The target is a DUF6894 domain-containing protein from Devosia oryzisoli, or possibly one domain of it: MHCAAGTGKHAKMPTFYFSIHQADGSISDDLIGSDFGSAQQARDQATQALSEMAMDIRPERGVTRIEIRVRDATGREIARRSAQFDAEDFEVE

The starting design is an 80-residue minibinder: PPRVTLELIDKDGNVLGRATADVDRESAERALEDLAEFARRNYAGELGELEFRIVDPRSLSLKMKLVIQMIEQKIQRRLQ

Modelled complex:
Amino acid sequence: MHCAAGTGKHAKMPTFYFSIHQADGSISDDLIGSDFGSAQQARDQATQALSEMAMDIRPERGVTRIEIRVRDATGREIARRSAQFDAEDFEVE
Amino acid sequence: PPRVTLELIDKDGNVLGRATADVDRESAERALEDLAEFARRNYAGELGELEFRIVDPRSLSLKMKLVIQMIEQKIQRRLQ
Repeated sequence: MHCAAGTGKHAKMPTFYFSIHQADGSISDDLIGSDFGSAQQARDQATQALSEMAMDIRPERGVTRIEIRVRDATGREIARRSAQFDAEDFEVE
Repeated sequence: PPRVTLELIDKDGNVLGRATADVDRESAERALEDLAEFARRNYAGELGELEFRIVDPRSLSLKMKLVIQMIEQKIQRRLQ
């Protein structure tokens, strides 16, 4: 079986693009991209990255939301991942 | 520990300043804040035309690239 091995040395991994959308309407576009072996790997990496980012965010009062949108090289959106933190304080005395 | 270089650039692509940081959120944020302060002191009349850039962003994990991009966006908004 030669199929994958025959292209080995110079096969390029697909490139995927990750934009960040925040609750305040801000968007951080990804113009450079990151290479992964498959769309599923890119989706999994978005999930992992979001989880780590959510752990680093200092919660604000109210609602905090971060969304990662994943696109392939043709511009087609292949996934969205979001995390939301809701925080409410109640008065004391 | 791994390092990242961050640049302040003008609308023509000229590098106005550089800072290096350890690859972690706090170090990167401090470096970007330092570049922002440098911009405020030296380029106050053109702050809206300046941008931040990661040198060699493909050397970073996806998470760190996204974290730094978010910090850049936040700081950029404050410069304006």

The site spans the target's strands, which supply hydrophobic Phe18 and Ile20, and a helical stretch carrying Ala49, Met53 and the acidic Glu52 and Asp56. Alongside, a target loop from Asp29 to Ser34 offers more negative charge and backbone groups for hydrogen bonding. The binder meets this surface mainly with its second helix and the loop leading into it. All structures and binding outcomes here are computed predictions, not laboratory measurements.

Each variant is made from the best design so far, called the parent.

Problem: Binder Ser61 is a loop residue with no steady target contact. What is the expected affinity change with threonine in place of Ser61?

Solution: None to speak of. Threonine makes no steady contact either, so its extra methyl group probably has nothing to act on. The parent keeps serine.

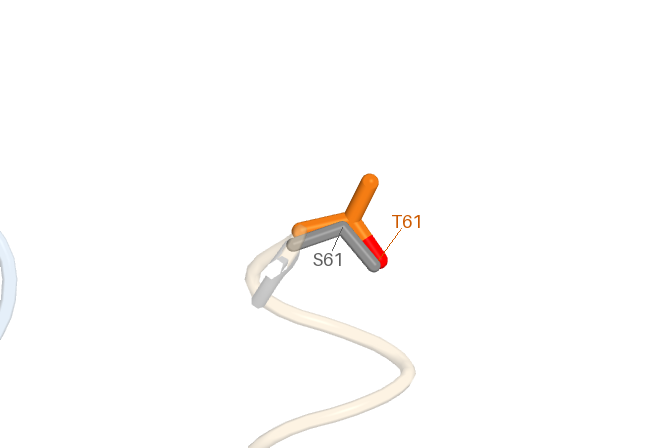
Threonine (orange) in place of Ser61 (gray), with no target residue, otherwise shown in blue, near enough to draw. In every panel, a dashed line is a polar contact in that particular model; the text follows the consensus of the predictions, so the two can differ.

Problem: Lys65, on the binder's second helix, forms a salt bridge with target Asp30 and hydrogen bonds to Ser34 and the Gly33 backbone. Is predicted binding worse or better with arginine in place of Lys65?

Solution: Better, and this variant becomes the parent. Arginine keeps those bonds and also rests against target Ile32 and Gly33. Binder Arg58 gains a backbone hydrogen bond to target Gly33, while binder Leu66 leaves target Met53. In this setting, the broad guanidinium group may fit the loop more snugly.

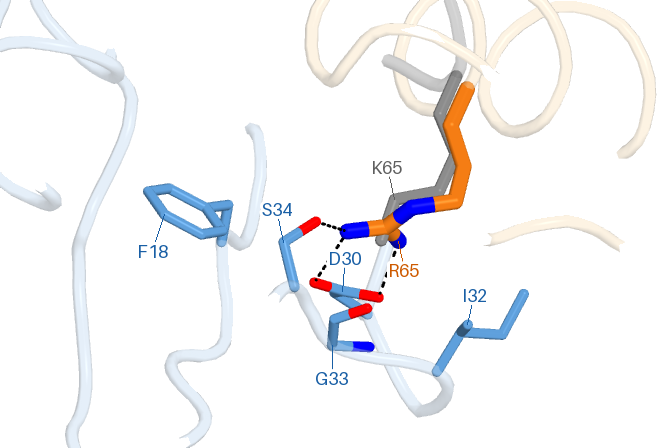
Arginine in place of Lys65, with target Asp30, Ile32, Gly33 and Ser34.

Problem: Farther along the helix, binder Gln73 lies against target Ser28 and hydrogen bonds to the backbone of Ile27 and Ser28. If I put histidine in place of Gln73, does predicted binding go down?

Solution: Yes, it drops sharply. Histidine only grazes target Ser26, and binder Arg65 loses its hold on target Gly33. The rigid ring probably cannot place its polar atoms where glutamine's amide does.

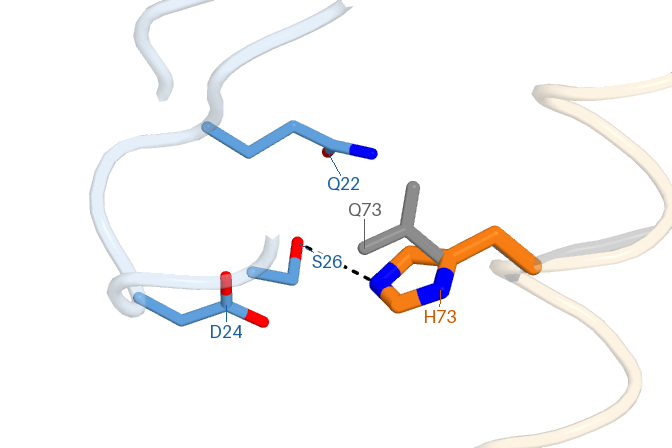
Histidine in place of Gln73, with the old binder overlaid on the new pose, near target Gln22, Asp24 and Ser26.

Problem: Binder Leu62, early in the helix, nestles against target Phe18, Gln45 and Ala49. Which is predicted to bind more tightly, the parent or a variant with methionine in place of Leu62?

Solution: The parent. Methionine keeps those partners and adds target Ser34 and Phe36, but among other shifts, binder Arg58 loses its bonds to target Gly33 and Asp35, and binder Glu29 approaches the like-charged target Asp56. The longer side chain may nudge the binder into a less favorable position.

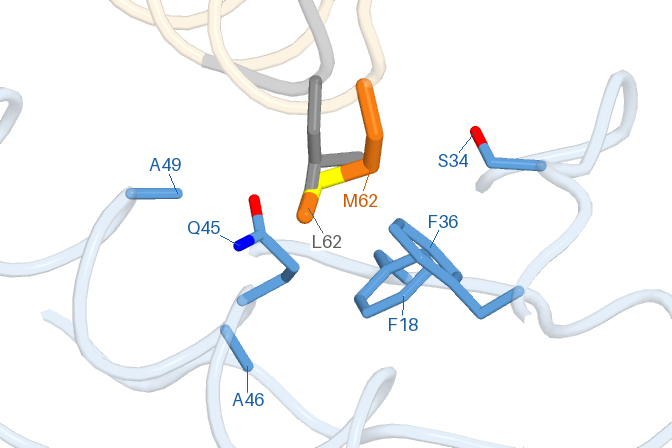
Methionine in place of Leu62, among target Phe18, Ser34, Phe36, Gln45 and Ala49.

Problem: The amide of binder Gln73 bonds to the target backbone at Ile27 and Ser28. What does glutamate in place of Gln73 do to the modelled interaction?

Solution: It loosens it. Glutamate merely brushes target Ile27. It has nearly glutamine's shape but cannot donate a hydrogen bond, which suggests that a donor matters here. Its charge may also be unwelcome near the acidic loop.

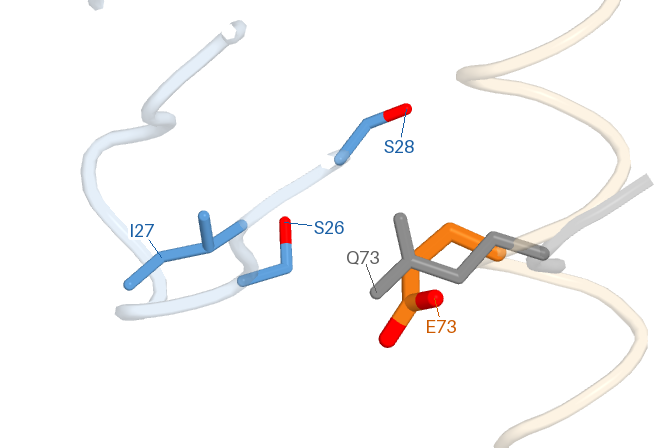
Glutamate in place of Gln73, beside target Ser26, Ile27 and Ser28.

Problem: Binder Leu62 fills the space by target Phe18, Gln45 and Ala49. How is affinity expected to change with glycine in place of Leu62?

Solution: A large decrease. The binder can no longer be placed reliably on the target, so there are no contacts to interpret. Glycine removes the hydrophobic side chain and tends to destabilize helices, and either effect could be responsible.

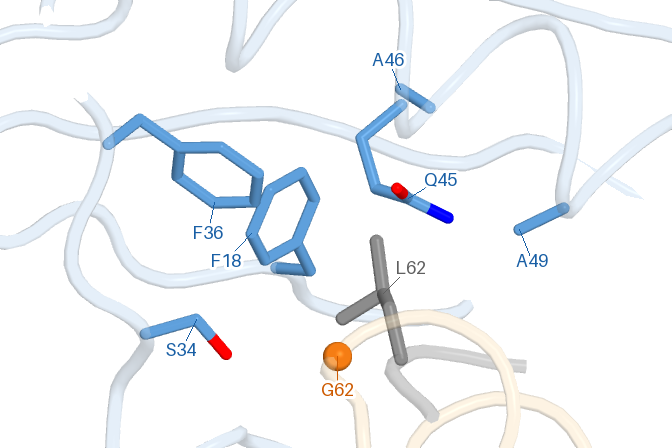
Glycine in place of Leu62, with target Phe18, Phe36, Gln45 and Ala49.

Problem: Pro57 in the binder's loop leans on target Ile32, while Gln69 in its helix skims target Ser28, Asp29, Asp30 and Ile32. Is computed binding worse or better with isoleucine in place of Pro57 and asparagine in place of Gln69?

Solution: Much worse. Isoleucine still meets target Ile32, but asparagine skims only Ser28 and Asp29, and binder Arg58 loses its hydrogen bonds to the target backbone. A floppier loop without proline or a shorter reach at position 69 could be to blame.

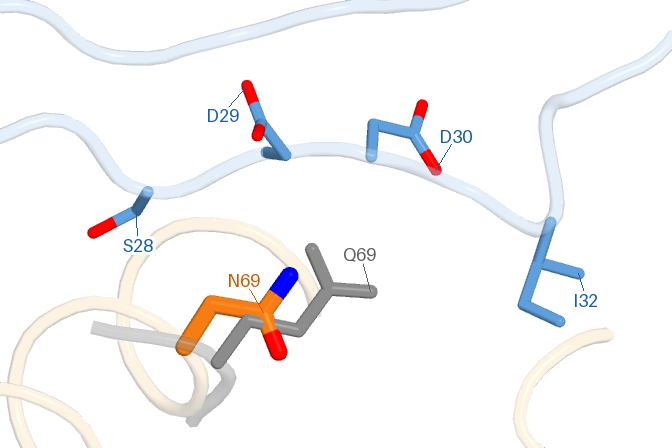
Asparagine in place of Gln69, facing target Ser28, Asp29, Asp30 and Ile32.

Problem: The binder's loop residue Arg58 pairs with target Asp35 and bonds to the backbone of Ile32 and Gly33. Binder Gln73 holds the target backbone at Ile27 and Ser28. If I introduce isoleucine in place of Arg58 and serine in place of Gln73, does predicted binding fall?

Solution: Yes, steeply. Isoleucine finds no lasting partner, and serine makes only glancing contacts. Serine is probably too short to replace glutamine's bonds, though this variant cannot separate the two changes.

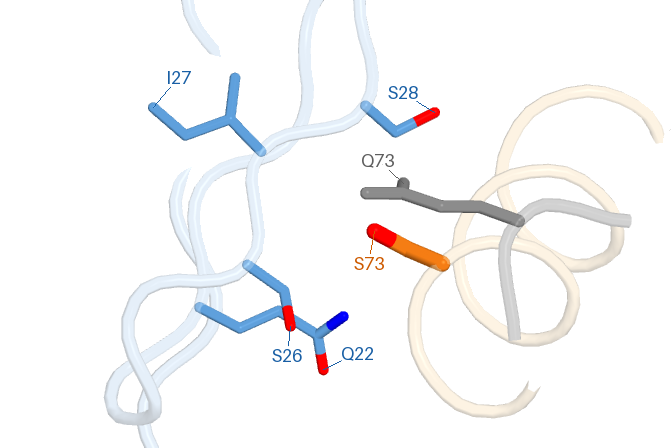
Serine in place of Gln73, near target Gln22, Ser26, Ile27 and Ser28.

Problem: Binder Arg58 and Arg65 form salt bridges with target Asp35 and Asp30, respectively. Compare the parent with a variant carrying asparagine in place of Arg58 and glutamate in place of Arg65: which has the tighter predicted binding?

Solution: The parent, by far. The variant yields no trustworthy bound arrangement. Repulsion between the new glutamate and target Asp30 is a plausible cause, although the asparagine may contribute.

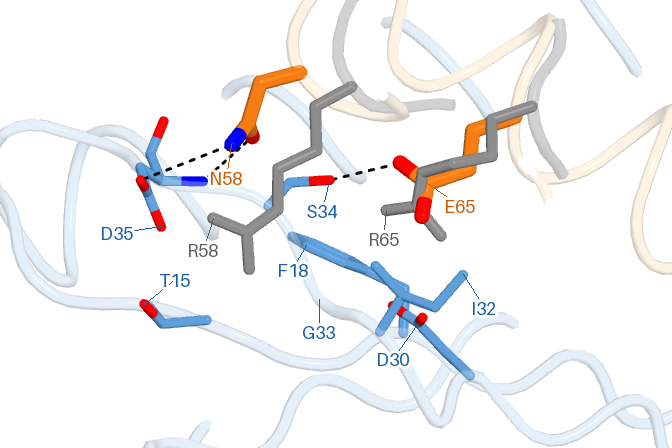
Asparagine in place of Arg58 and glutamate in place of Arg65, with target Asp30, Ile32, Gly33, Ser34 and Asp35.

Problem: Binder Gln69 has only light contact with the target around Asp30. What is tryptophan in place of Gln69 predicted to do to the interaction?

Solution: It weakens it. The ring settles on target Asp30, and some contacts appear elsewhere, but binder Leu62 leaves target Ala49 and binder Arg58 loses its bonds to target Gly33 and Asp35. Making room for so much bulk may shift the helix.

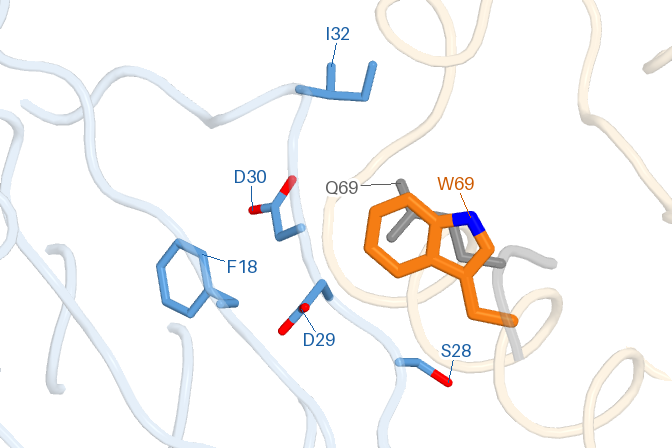
Tryptophan in place of Gln69, with target Phe18, Ser28, Asp29, Asp30 and Ile32.

Problem: Binder Arg65 grips target Asp30, Ile32, Gly33 and Ser34, and binder Gln69 brushes the same loop. What affinity change is expected with threonine in place of Arg65 and phenylalanine in place of Gln69?

Solution: A large decrease. Phenylalanine lies against target Asp30 and Ile32, but threonine has no stable contact. The new packing apparently cannot make up for the lost salt bridge and hydrogen bonds.

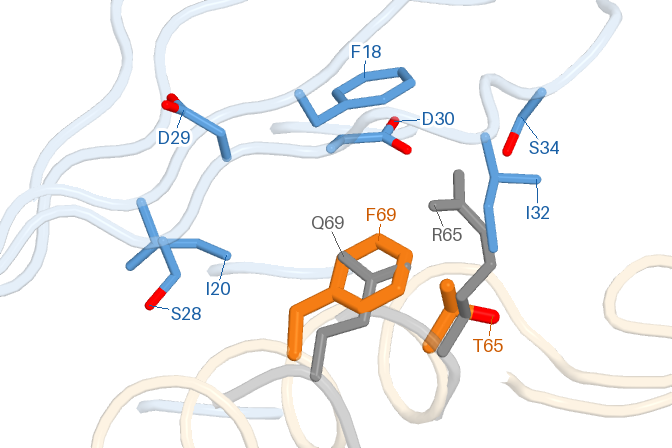
Threonine in place of Arg65 and phenylalanine in place of Gln69, near target Phe18, Asp30, Ile32 and Ser34.

Problem: Met70, in the middle of the binder's helix, sits on target Ile20 and Met53. Is modelled binding worse or better with isoleucine in place of Met70?

Solution: Worse. Isoleucine keeps target Ile20 and trades Met53 for the target's Gln22, Ile57 and Ile66, while binder Arg65 lets go of target Gly33. A stiff, branched side chain may seat the helix less well than flexible methionine, even though it touches more neighbors.

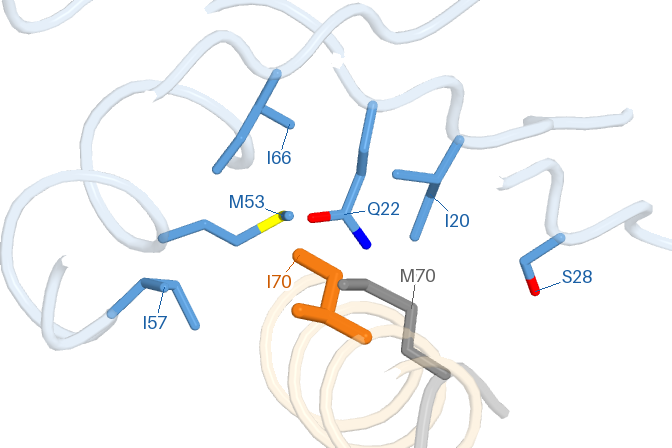
Isoleucine in place of Met70, among target Ile20, Gln22, Met53, Ile57 and Ile66.

Problem: Binder Arg58 has a salt bridge to target Asp35 and hydrogen bonds to the backbone of Ile32 and Gly33. So if I put alanine in place of Arg58, does predicted binding go down?

Solution: No, it goes up, and this variant becomes the parent. Alanine has no steady target contact, but binder Gln69 now hydrogen bonds to target Asp30, and binder Met70 reaches target Ser28. Releasing the loop may let the helix settle better. Arg58's bonds are evidently dispensable, which casts suspicion on the changes at 73 and 65 in the earlier pairs that removed it.

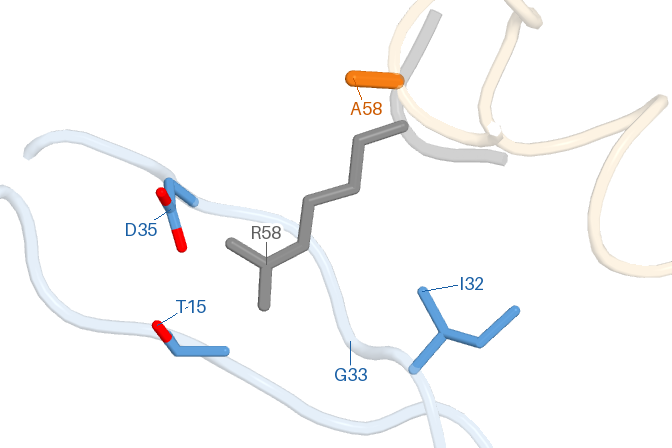
Alanine in place of Arg58, with target Thr15, Ile32, Gly33 and Asp35.

Problem: Gly17, in the binder's second strand, has no steady target contact. Lys63, on its helix, lies along target Ala49, Glu52 and Met53 and pairs with Asp56. Which is expected to bind more tightly, the parent or a variant with alanine in place of Gly17 and tyrosine in place of Lys63?

Solution: The variant, and both changes carry forward. Tyrosine covers the same target residues and hydrogen bonds to Asp56, while binder Leu66 takes over from binder Met70 against target Met53. A broad ring with a polar tip plausibly suits this partly hydrophobic, partly acidic patch. Alanine might help the fold, however, so neither change can claim the gain alone.

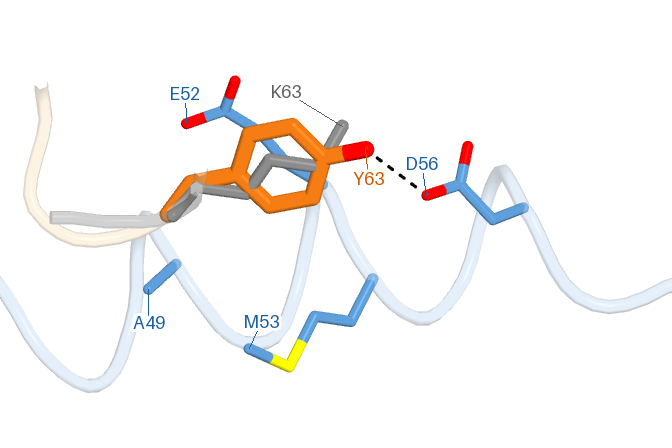
Tyrosine in place of Lys63, with target Ala49, Glu52, Met53 and Asp56.

Problem: Binder Arg65 holds the target loop from Asp30 to Ser34, and its neighbor Leu66 rests on target Phe18, Ile20 and Met53. What do threonine in place of Arg65 and phenylalanine in place of Leu66 do to the computed interaction?

Solution: They loosen it severely, leaving no dependable model of the complex. Threonine cannot form the salt bridge, and phenylalanine may crowd the hydrophobic center, but their shares of the loss are unknown.

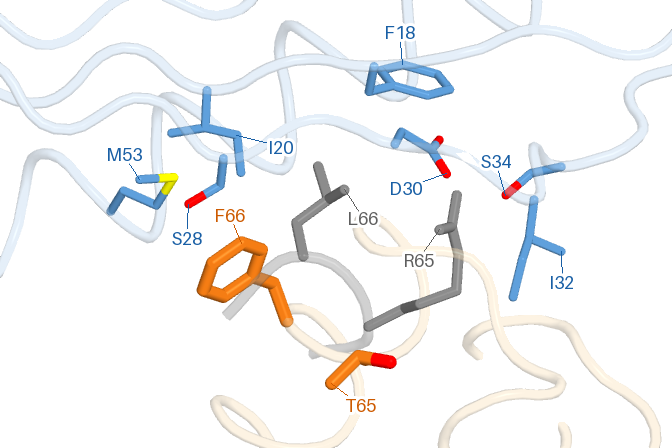
Threonine in place of Arg65 and phenylalanine in place of Leu66, with target Phe18, Ile20, Asp30 and Met53.

Problem: Binder Arg65 and Gln69 both engage target Asp30, by a salt bridge and a hydrogen bond. What is the expected affinity change with leucine in place of each?

Solution: A large decrease. Binder Leu65 hardly reaches the target loop, Leu69 presses on target Asp30, and binder Gln73 loses a backbone bond to target Asp29. Covering a carboxylate while removing its polar partners is likely to be costly.

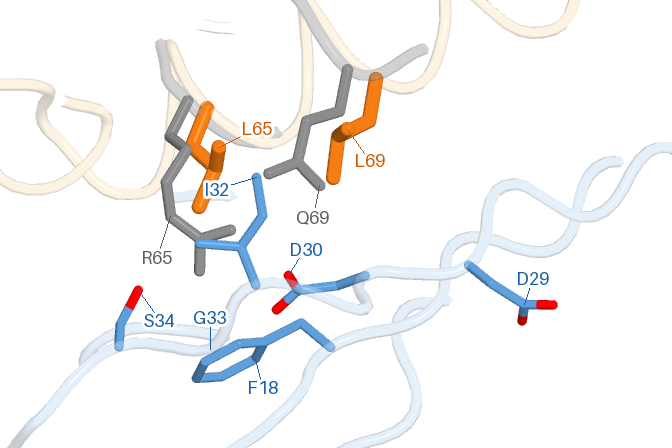
Leucines in place of Arg65 and Gln69, beside target Asp29, Asp30, Ile32 and Ser34.

Problem: Binder Arg65 bonds to target Asp30, Gly33 and Ser34 and leans on Ile32. Is predicted binding worse or better with lysine back in place of Arg65?

Solution: Neither; it is about the same, and the parent keeps arginine. Lysine retains the hydrogen bonds but not the salt bridge. New contacts may compensate: binder Ile54 and Leu66 meet target Ile32 and Asp30, respectively, and binder Gln69 bonds to the backbone of target Leu31. Arginine's earlier advantage seems to depend on its surroundings.

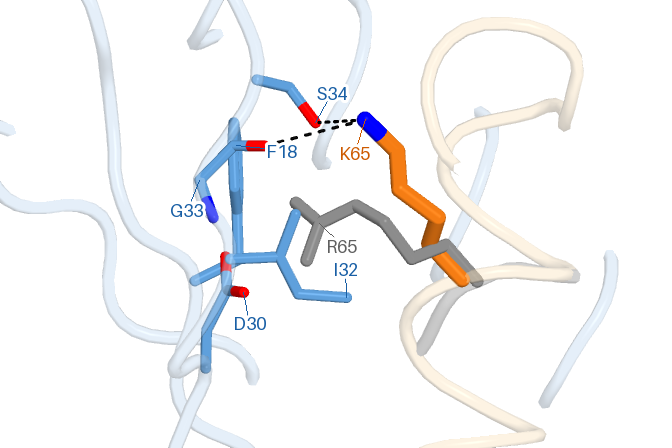
Lysine in place of Arg65, with target Asp30, Ile32, Gly33 and Ser34.

Problem: Binder Leu62 contacts target Phe18, Gln45 and Ala49, and binder Met70 contacts target Ile20 and Ser28. If I introduce tryptophan in place of both, does modelled binding go down?

Solution: Yes, a long way. Binder Trp62 touches target Phe18, Asp30, Ala49 and Ile68, while binder Trp70 meets only target Gln22. Binder Tyr63 also loses target Glu52 and Asp56. Together, the large rings probably push the helix out of position.

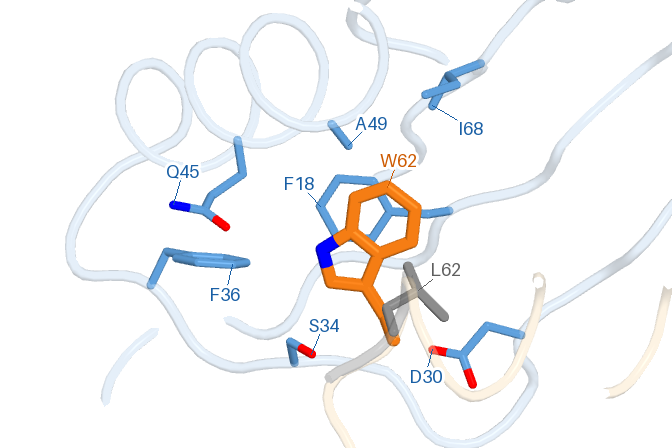
Tryptophan in place of Leu62, with the old binder overlaid on the new pose, among target Phe18, Asp30, Ala49 and Ile68.

The best design has alanine in place of both Gly17 and Arg58, tyrosine in place of Lys63 and arginine in place of Lys65. It is predicted to bind far better than the starting design, with a confidently modelled interface.

Its sequence is: PPRVTLELIDKDGNVLARATADVDRESAERALEDLAEFARRNYAGELGELEFRIVDPASLSLYMRLVIQMIEQKIQRRLQ

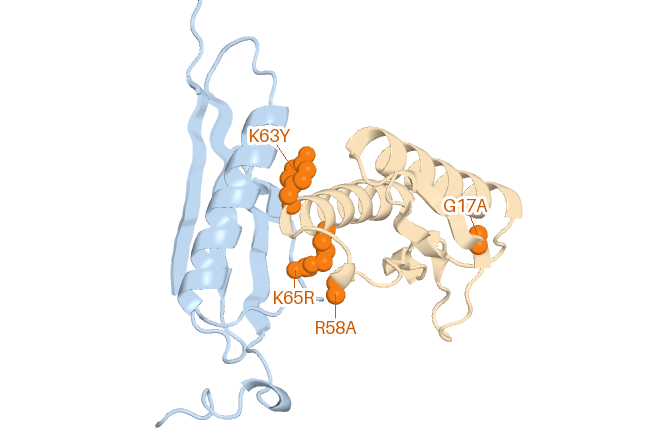
The final complex, with the target in pale blue, the binder in pale orange and the changed side chains as orange spheres.

Against this target, the predictions favor a helix with medium-sized hydrophobic side chains at the center of its binding face. Binder Leu62, Leu66, Val67 and Met70 together cover target Phe18, Ile20, Ala49 and Met53. Binder Tyr63 extends that packing and bonds to target Asp56, though its apparent benefit is seen only together with binder Ala17.

Along the target's loop and adjoining strand, they favor polar side chains with enough reach: arginine or lysine at binder position 65, glutamine at 69 for target Asp30, and glutamine at 73 for target Ser28 and the nearby backbone. In the binder's loop, Pro57 rests on target Ile32, and alanine does better than arginine at 58.

The changes to avoid, by these predictions, are glycine or methionine at 62, isoleucine at 70, tryptophan at 69 or at both 62 and 70, and the loss of glutamine at 73. Every variant lacking a positive charge at 65 also fares badly, although each carries a second change. A new contact at one position appears worthwhile only if the rest of the helix stays well seated.